Q: The target is a HicB-like antitoxin domain protein from Ignavibacteria: MNDYLIVIEKTKTGFSAFSPDFPGCIATGKTKKDVERKINDALEFHIEGLKLEGESIPSPRSYSIYKKLSNEKRKTRVV

The starting design is a nanobody, numbered sequentially along its chain: EVQLQASGGGLVQPGGSLRLSCAASGIIVDDYISSWYRQAPGKQREVVATITSDDLTAYQDSVEGRFTISRDMAKNTVYLQMNSLKPEDTAVYFCNAMSKDEGGRNYWGQGTQVTVSS

Here is the predicted structure of the unmutated complex.
Amino acid sequence: MNDYLIVIEKTKTGFSAFSPDFPGCIATGKTKKDVERKINDALEFHIEGLKLEGESIPSPRSYSIYKKLSNEKRKTRVV
Amino acid sequence: EVQLQASGGGLVQPGGSLRLSCAASGIIVDDYISSWYRQAPGKQREVVATITSDDLTAYQDSVEGRFTISRDMAKNTVYLQMNSLKPEDTAVYFCNAMSKDEGGRNYWGQGTQVTVSS
Repeated sequence: MNDYLIVIEKTKTGFSAFSPDFPGCIATGKTKKDVERKINDALEFHIEGLKLEGESIPSPRSYSIYKKLSNEKRKTRVV
Repeated sequence: EVQLQASGGGLVQPGGSLRLSCAASGIIVDDYISSWYRQAPGKQREVVATITSDDLTAYQDSVEGRFTISRDMAKNTVYLQMNSLKPEDTAVYFCNAMSKDEGGRNYWGQGTQVTVSS
């Protein structure tokens, strides 16, 4: 249950990262590496909060990801 | 005031198609991360498709190849085209828009029921 999808997107001021399995869980940072660390920490903190409150933890899911490149799409699979 | 209005659900036979619409006001959908979630009775709410402001799309494997998320900037609307529907797709579908800014505010639409039954 540890393999949640992390989506990283460039923003005007840096990067944002989120997981579709955890709506509202998002991190921002100036570098991709920084935001990767921050989102992992945010997810761990959120999951611990859910456990302490006795709430269900979302199951990790497999996704197919498509990113627009020039004039074609590429299929990308992340687990 | 931000509002997301989801519509387009209904009763359909297996193999059929539906298109869900999520009309937004108070935000510009192109600036947000948009997702469709679904929740079947007794199950957790789960994401089925996501589209980012940079047009990256992600699909849960159970719907990949059958569902397509898209947006129309002129109508400020996010769509979910659902083809080859199966009984296991039966659920209440919710649209969501999430801010990319600090705080990660979420906005949820009302649910729209999709029922796939022979």

How does it sit?

A: Its CDR2 pairs backbone to backbone with the target strand carrying Ser64 and Tyr66. CDR1, CDR2 and CDR3 gather around the target's Phe18, while framework residues cover the target's Pro20, Pro23 and Arg61. All structures and binding outcomes here are computer predictions, not measurements.

Q: Round 1 is Y59W+K100S. The binder's Tyr59 pairs backbones with the target's Ser64 and rests on Tyr66, and Lys100 forms a salt bridge with the target's Glu9. What happens?

A: Predicted binding is far weaker, with no reliable pose. Tryptophan adds bulk and serine is probably too short to reach Glu9, but either could be responsible.

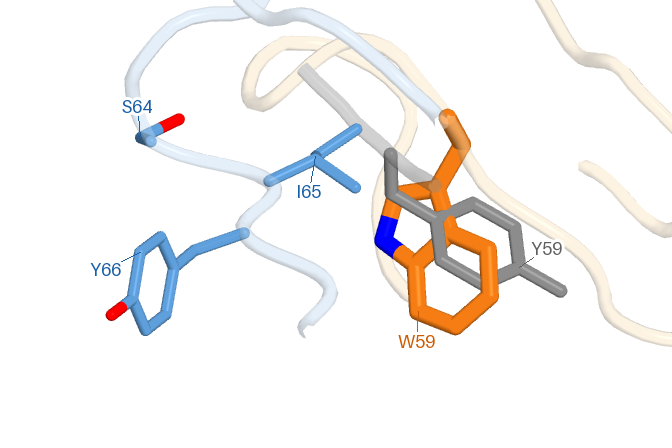
Y59W near target Ser64, Ile65 and Tyr66, with the old side chain gray, the new orange and target residues blue. Dashes in these pictures mark polar contacts in a single prediction; the discussion ignores those that don't recur across predictions.

Q: Round 2 is Y59D+D101F. Tyr59 lies on the target's Tyr66, and Asp101 grazes its Ile26 and Thr28.

A: Predicted affinity falls sharply, leaving the placement uncertain. Aspartate may be a poor partner for the face of Tyr66.

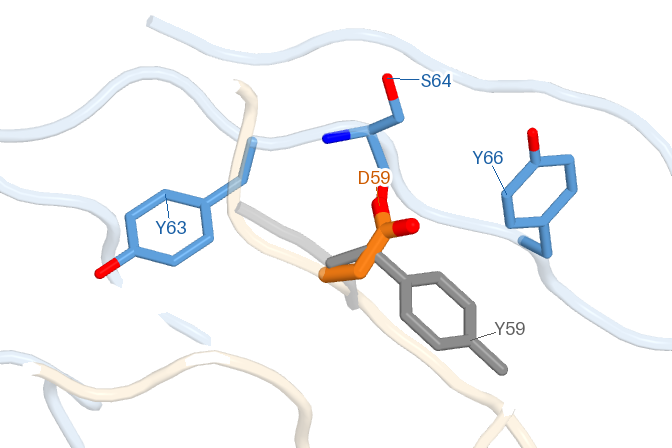
Y59D, overlaid on the earlier pose, near target Ser64 and Tyr66.

Q: Round 3 combines I33R+A58L+D101N. Ile33 contacts the target's Phe18, Ala58 brushes its Leu5, Ser64 and Ile65, and Asp101 is peripheral.

A: This is predicted to bind far worse, without a dependable pose. Burying arginine's charge beside Phe18 is one possible cost.

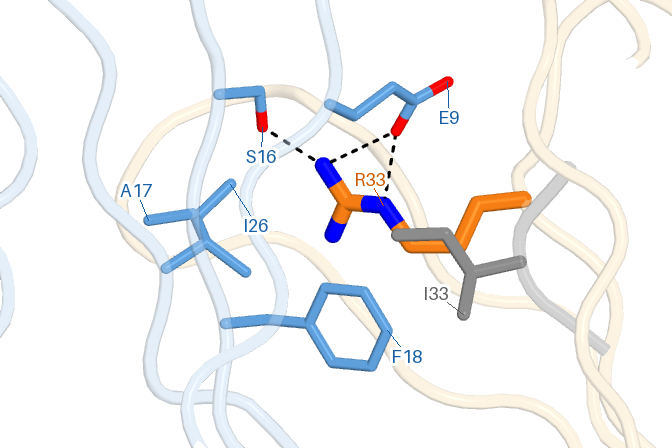
I33R near target Glu9, Phe18 and Ile26.

Q: In round 4, D55Y+Y59W+N106G? Asp55 skims the target's Tyr66 and Lys68, Tyr59 lines its strand, and Asn106 rests on its Pro23.

A: It underperforms badly in silico, with no clear docking. Glycine removes the side chain that met Pro23, though Y59W also recurs.

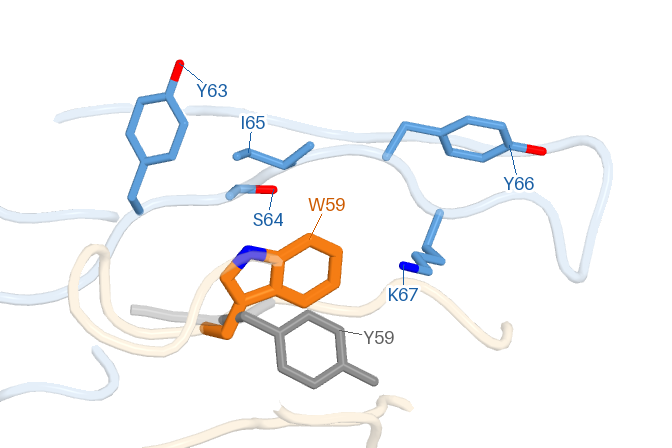
Y59W along the target stretch from Tyr63 to Lys67.

Q: Round 5 tries K100R+G104M, changing the bridge to the target's Glu9 and a glycine just reaching its Gly24 and Ile26.

A: Predicted binding is much weaker and the pose unresolved. Keeping a positive charge does not suffice here; methionine might restrict the CDR3 loop.

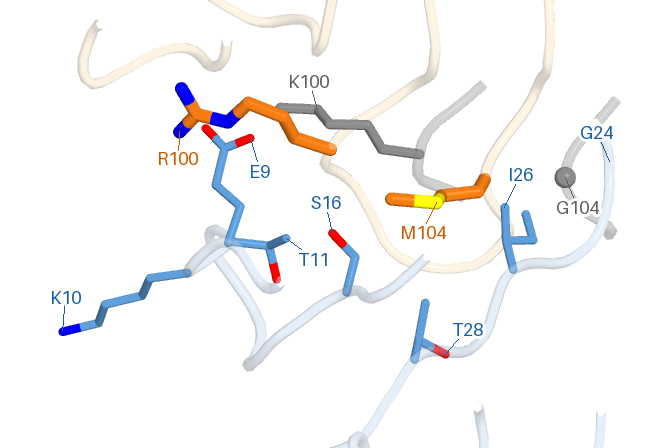
K100R+G104M near target Glu9, Gly24 and Ile26.

Q: Round 6 is D54G+G103R. Asp54 contacts the target's Glu9 and bridges to its Lys67, while Gly103 grazes its Gly24 and Ile26.

A: The pair is predicted to impair binding severely, and no convincing complex emerges. Removing one glycine and adding another could disturb both loops.

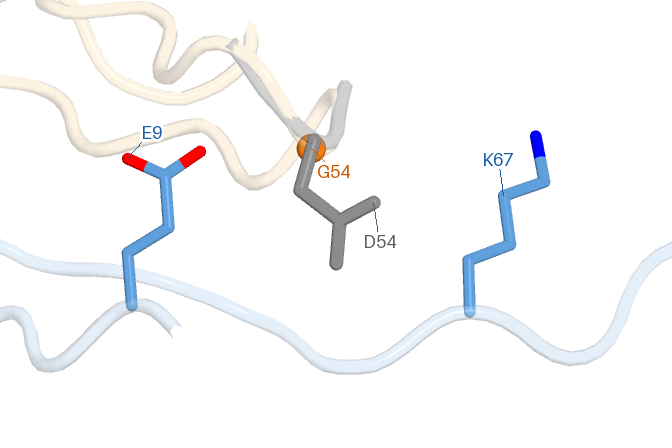
D54G beside target Glu9 and Lys67.

Q: What about round 7, D55A+Y59N+N106F? Asp55 is marginal, Tyr59 meets the target's Tyr66, and Asn106 its Pro23.

A: Predicted affinity drops steeply, with no settled pose. Asparagine offers Tyr66 less nonpolar surface, and phenylalanine may crowd Pro23.

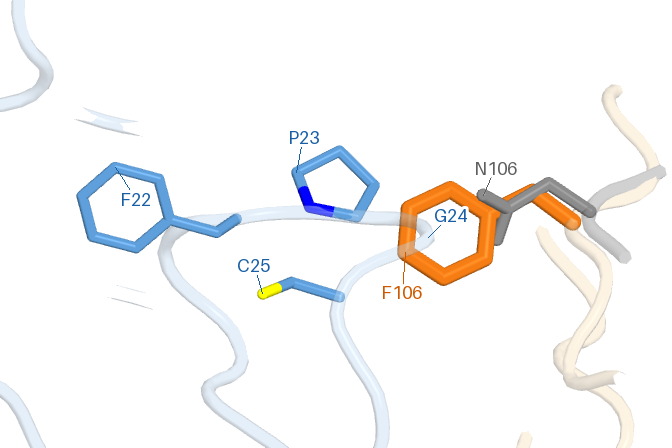
N106F, overlaid on the earlier pose, near target Pro23 and Gly24.

Q: Round 8 brings L56M+A58H+M98Y. Leu56 sits against the target's Ile65, Ala58 brushes it, and Met98 contacts the target's Phe18 and Gly24.

A: The variant is predicted to bind much worse and cannot be placed reliably. The two new rings may fit poorly.

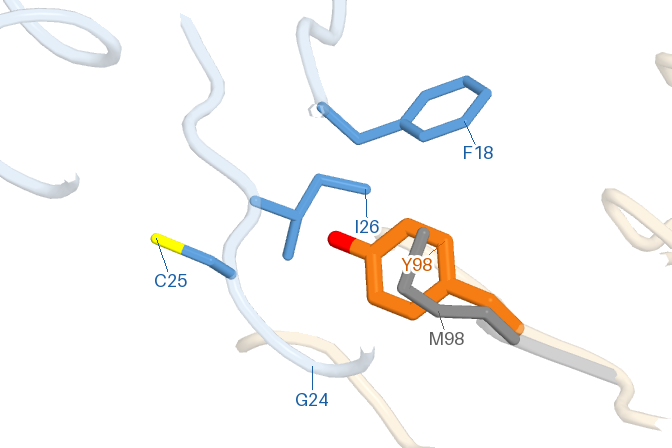
M98Y, overlaid on the earlier pose, near target Phe18, Gly24 and Ile26.

Q: Round 9, L56F+N106W, puts aromatics where the binder meets the target's Ile65 and Pro23.

A: Predicted binding weakens greatly, and the pose is doubtful. Extra hydrophobic bulk helps only where there is room, which may be lacking here.

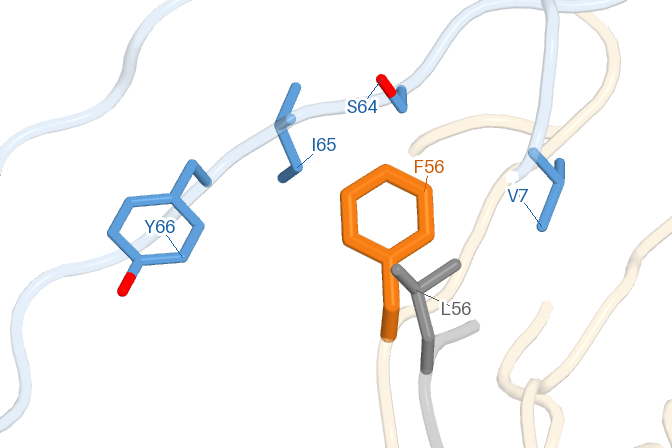
L56F near target Val7, Ile65 and Tyr66.

Q: Round 10 is T52R+L56I. Thr52 lies against the target's Phe18, and Leu56 against its Ile65.

A: It falls far behind in silico, with no trustworthy pose. Arginine may be too large for threonine's place.

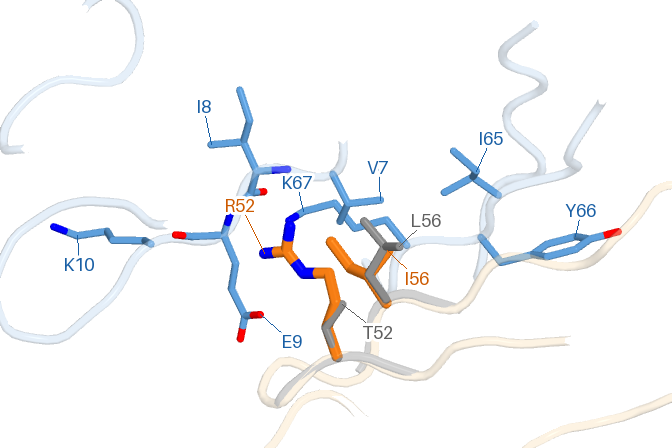
T52R+L56I, overlaid on the earlier pose, near target Glu9, Ile65 and Lys67.

Q: Round 11 uses L56I+N106D, at the contacts with the target's Ile65 and Pro23.

A: Predicted affinity falls heavily and the placement is unclear. Both mutations preserve size, so branching or charge may matter.

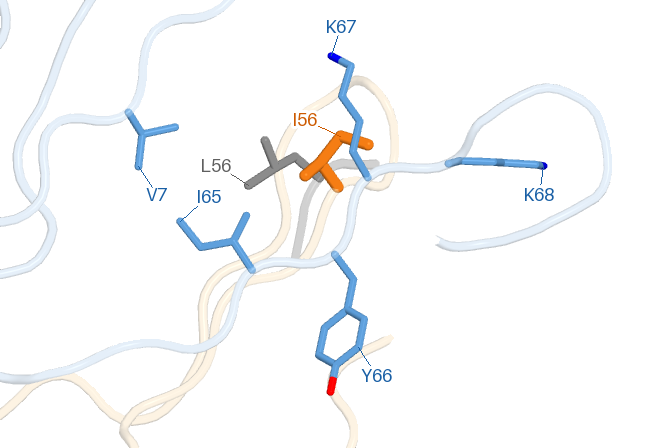
L56I, overlaid on the earlier pose, near target Ile65 and Lys67.

Q: Round 12 is Y59F+S99D. Tyr59 rests on the target's Tyr66, and Ser99 just reaches its Ile26.

A: This is predicted to bind far worse, again without a firm pose. Phenylalanine keeps the ring, so the new charge near Ile26 is a suspect. The starting sequence remains the working design.

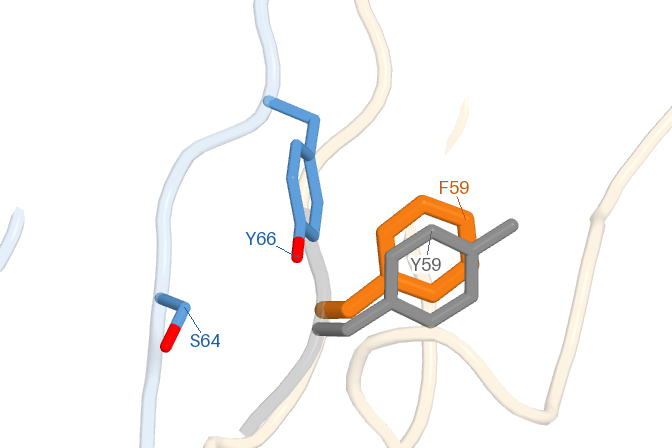
Y59F beside target Ser64 and Tyr66.

Q: Round 13 is T57W+D101Q. Thr57 pairs backbones with the target's Tyr66, and Asp101 grazes its Ile26 and Thr28.

A: Predicted binding is stronger, and both mutations enter the working design. Trp57 keeps the pairing and adds packing against the target's Tyr66 and Lys73, while Gln101 stays peripheral. The binder's Asp55 gains a backbone bond to the target's Lys68, although two backbone bonds to Glu9 and Leu56's packing on Ile65 disappear. Covering Tyr66 plausibly helps, but neither mutation is tested alone.

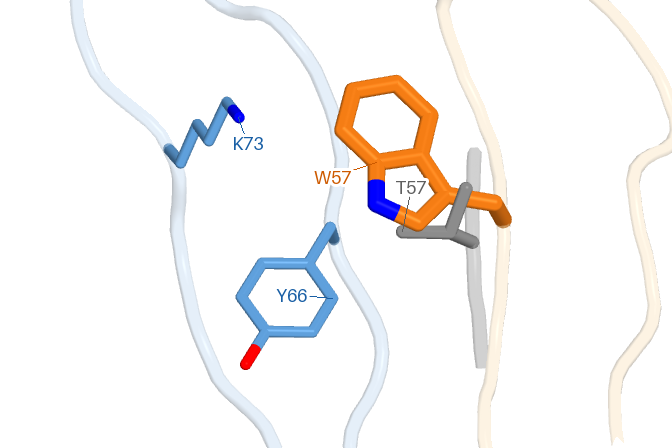
T57W beside target Tyr66 and Lys73.

Q: Round 14 is Y59L+M98Q+K100Y. Tyr59 lines the target's strand, Met98 contacts its Phe18 and Gly24, and Lys100 bridges to its Glu9.

A: Predicted affinity falls far below the working design's. With no reliable pose, there are no contacts to explain why.

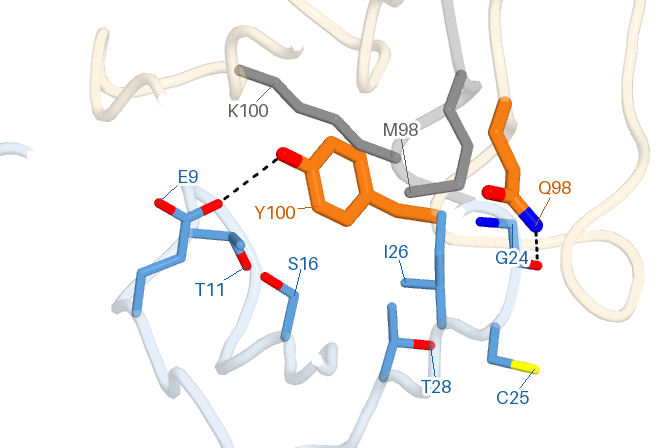
M98Q+K100Y near target Glu9, Gly24 and Ile26.

Q: Round 15 is A58I+Y59L+K100Y. Ala58 now rests on the target's Ile65, with Tyr59 and Lys100 as before.

A: This outperforms the working design in silico and replaces it. Ile58 reaches the target's Val7, Tyr63 and Ile65, and Leu59 preserves the backbone pairing and Tyr66 contact. Tyr100 hydrogen bonds to the target's Glu9 and spreads over Thr11, Ser16, Ala17, Phe18 and Ile26. Fuller packing probably explains the gain. Two of these mutations also appear in round 14, so adding A58I, retaining Met98, or both make the difference.

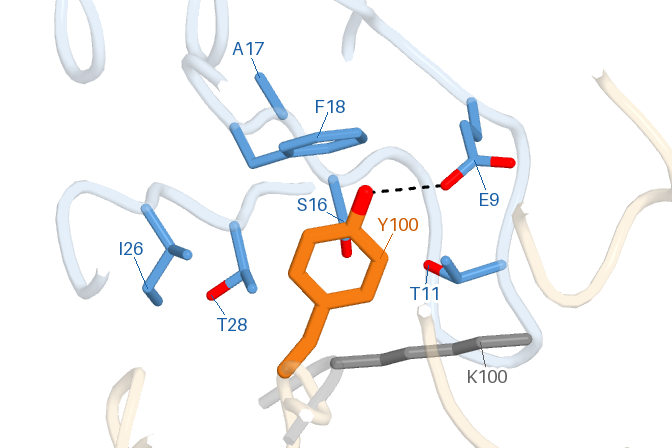
K100Y among target Glu9, Thr11, Ser16, Phe18 and Ile26.

Q: Round 16 is D54Q+M98Q. Asp54 bridges to the target's Lys67 but lies near its similarly charged Glu9. Met98 contacts the target's Phe18 and Ile26.

A: The pair is predicted to improve binding and is carried forward. Gln54 gives up the salt bridge, keeps a backbone bond to Lys67 and lies against Glu9, probably relieving repulsion. Gln98 hydrogen bonds to the backbone of the target's Gly24 and still meets Ile26. All of round 14's mutations are now present, so their effect evidently depends on the surrounding residues.

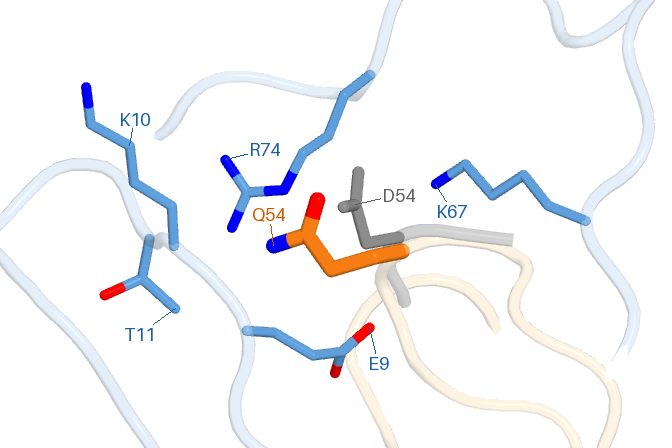
D54Q near target Glu9 and Lys67.

Q: Round 17 is S34M+W57L. Ser34 has no lasting target contact, while Trp57 covers the target's Tyr66 and Lys68.

A: Predicted binding is about unchanged, so the working design stays. Met34 makes no steady contact either. Leu57 loses Lys68 but retains both pairing and packing with Tyr66, suggesting that an aromatic ring is unnecessary there.

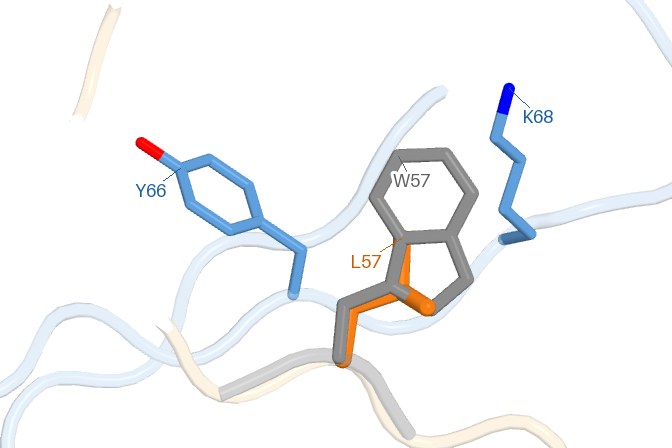
W57L beside target Tyr66 and Lys68.

Q: Round 18 is D55L+L56V. Asp55 skims the target from Tyr66 to Lys68, and Leu56 sits against its Ile65 and Lys67.

A: Predicted binding is far weaker. Leu55 finds the target's Leu69, but Val56 loses Ile65, and Trp57's backbone bond to Tyr66 disappears. The strand pairing seems to fray, perhaps because valine is too short.

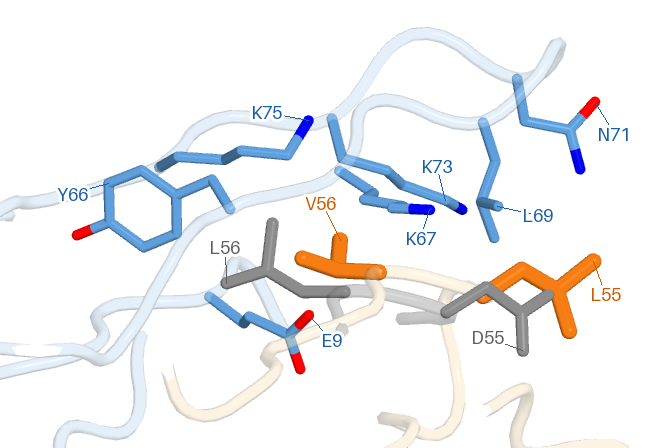
D55L+L56V near target Tyr66, Lys67 and Leu69.

Q: Which design is best overall?

A: The one from round 16, carrying D54Q+T57W+A58I+Y59L+M98Q+K100Y+D101Q, is predicted to bind far better than the start: EVQLQASGGGLVQPGGSLRLSCAASGIIVDDYISSWYRQAPGKQREVVATITSQDLWILQDSVEGRFTISRDMAKNTVYLQMNSLKPEDTAVYFCNAQSYQEGGRNYWGQGTQVTVSS

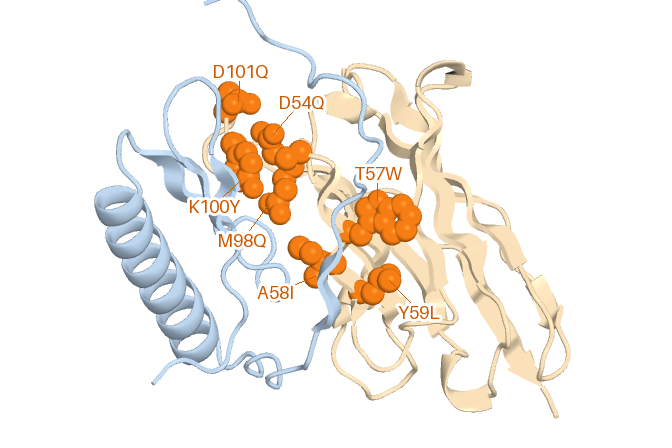
The final complex, target pale blue and binder pale orange, with changed side chains as orange spheres.

Q: What does this target want from a binder?

A: The predictions favor backbone pairing from binder positions 57, 59 and 61 to the target's Tyr66, Ser64 and Ser62, supported by nonpolar side chains: leucine at 56, tryptophan or leucine at 57, isoleucine at 58 and leucine at 59. Around the target's Phe18, they favor retaining Ile33, Thr50 and Thr52 and adding tyrosine at 100, which both packs and hydrogen bonds to Glu9. Neutral glutamines suit 54, beside Glu9, and 98, beside Gly24. In the framework, Tyr37, Val47 and Trp108 cover the target's prolines, and Glu46 bridges to its Arg61.

They disfavor arginine at the binder's Phe18 contacts and replacement of Leu56 or Asn106. Those warnings are tentative, because every variant combines mutations, and the same mutation can fare very differently with different partners.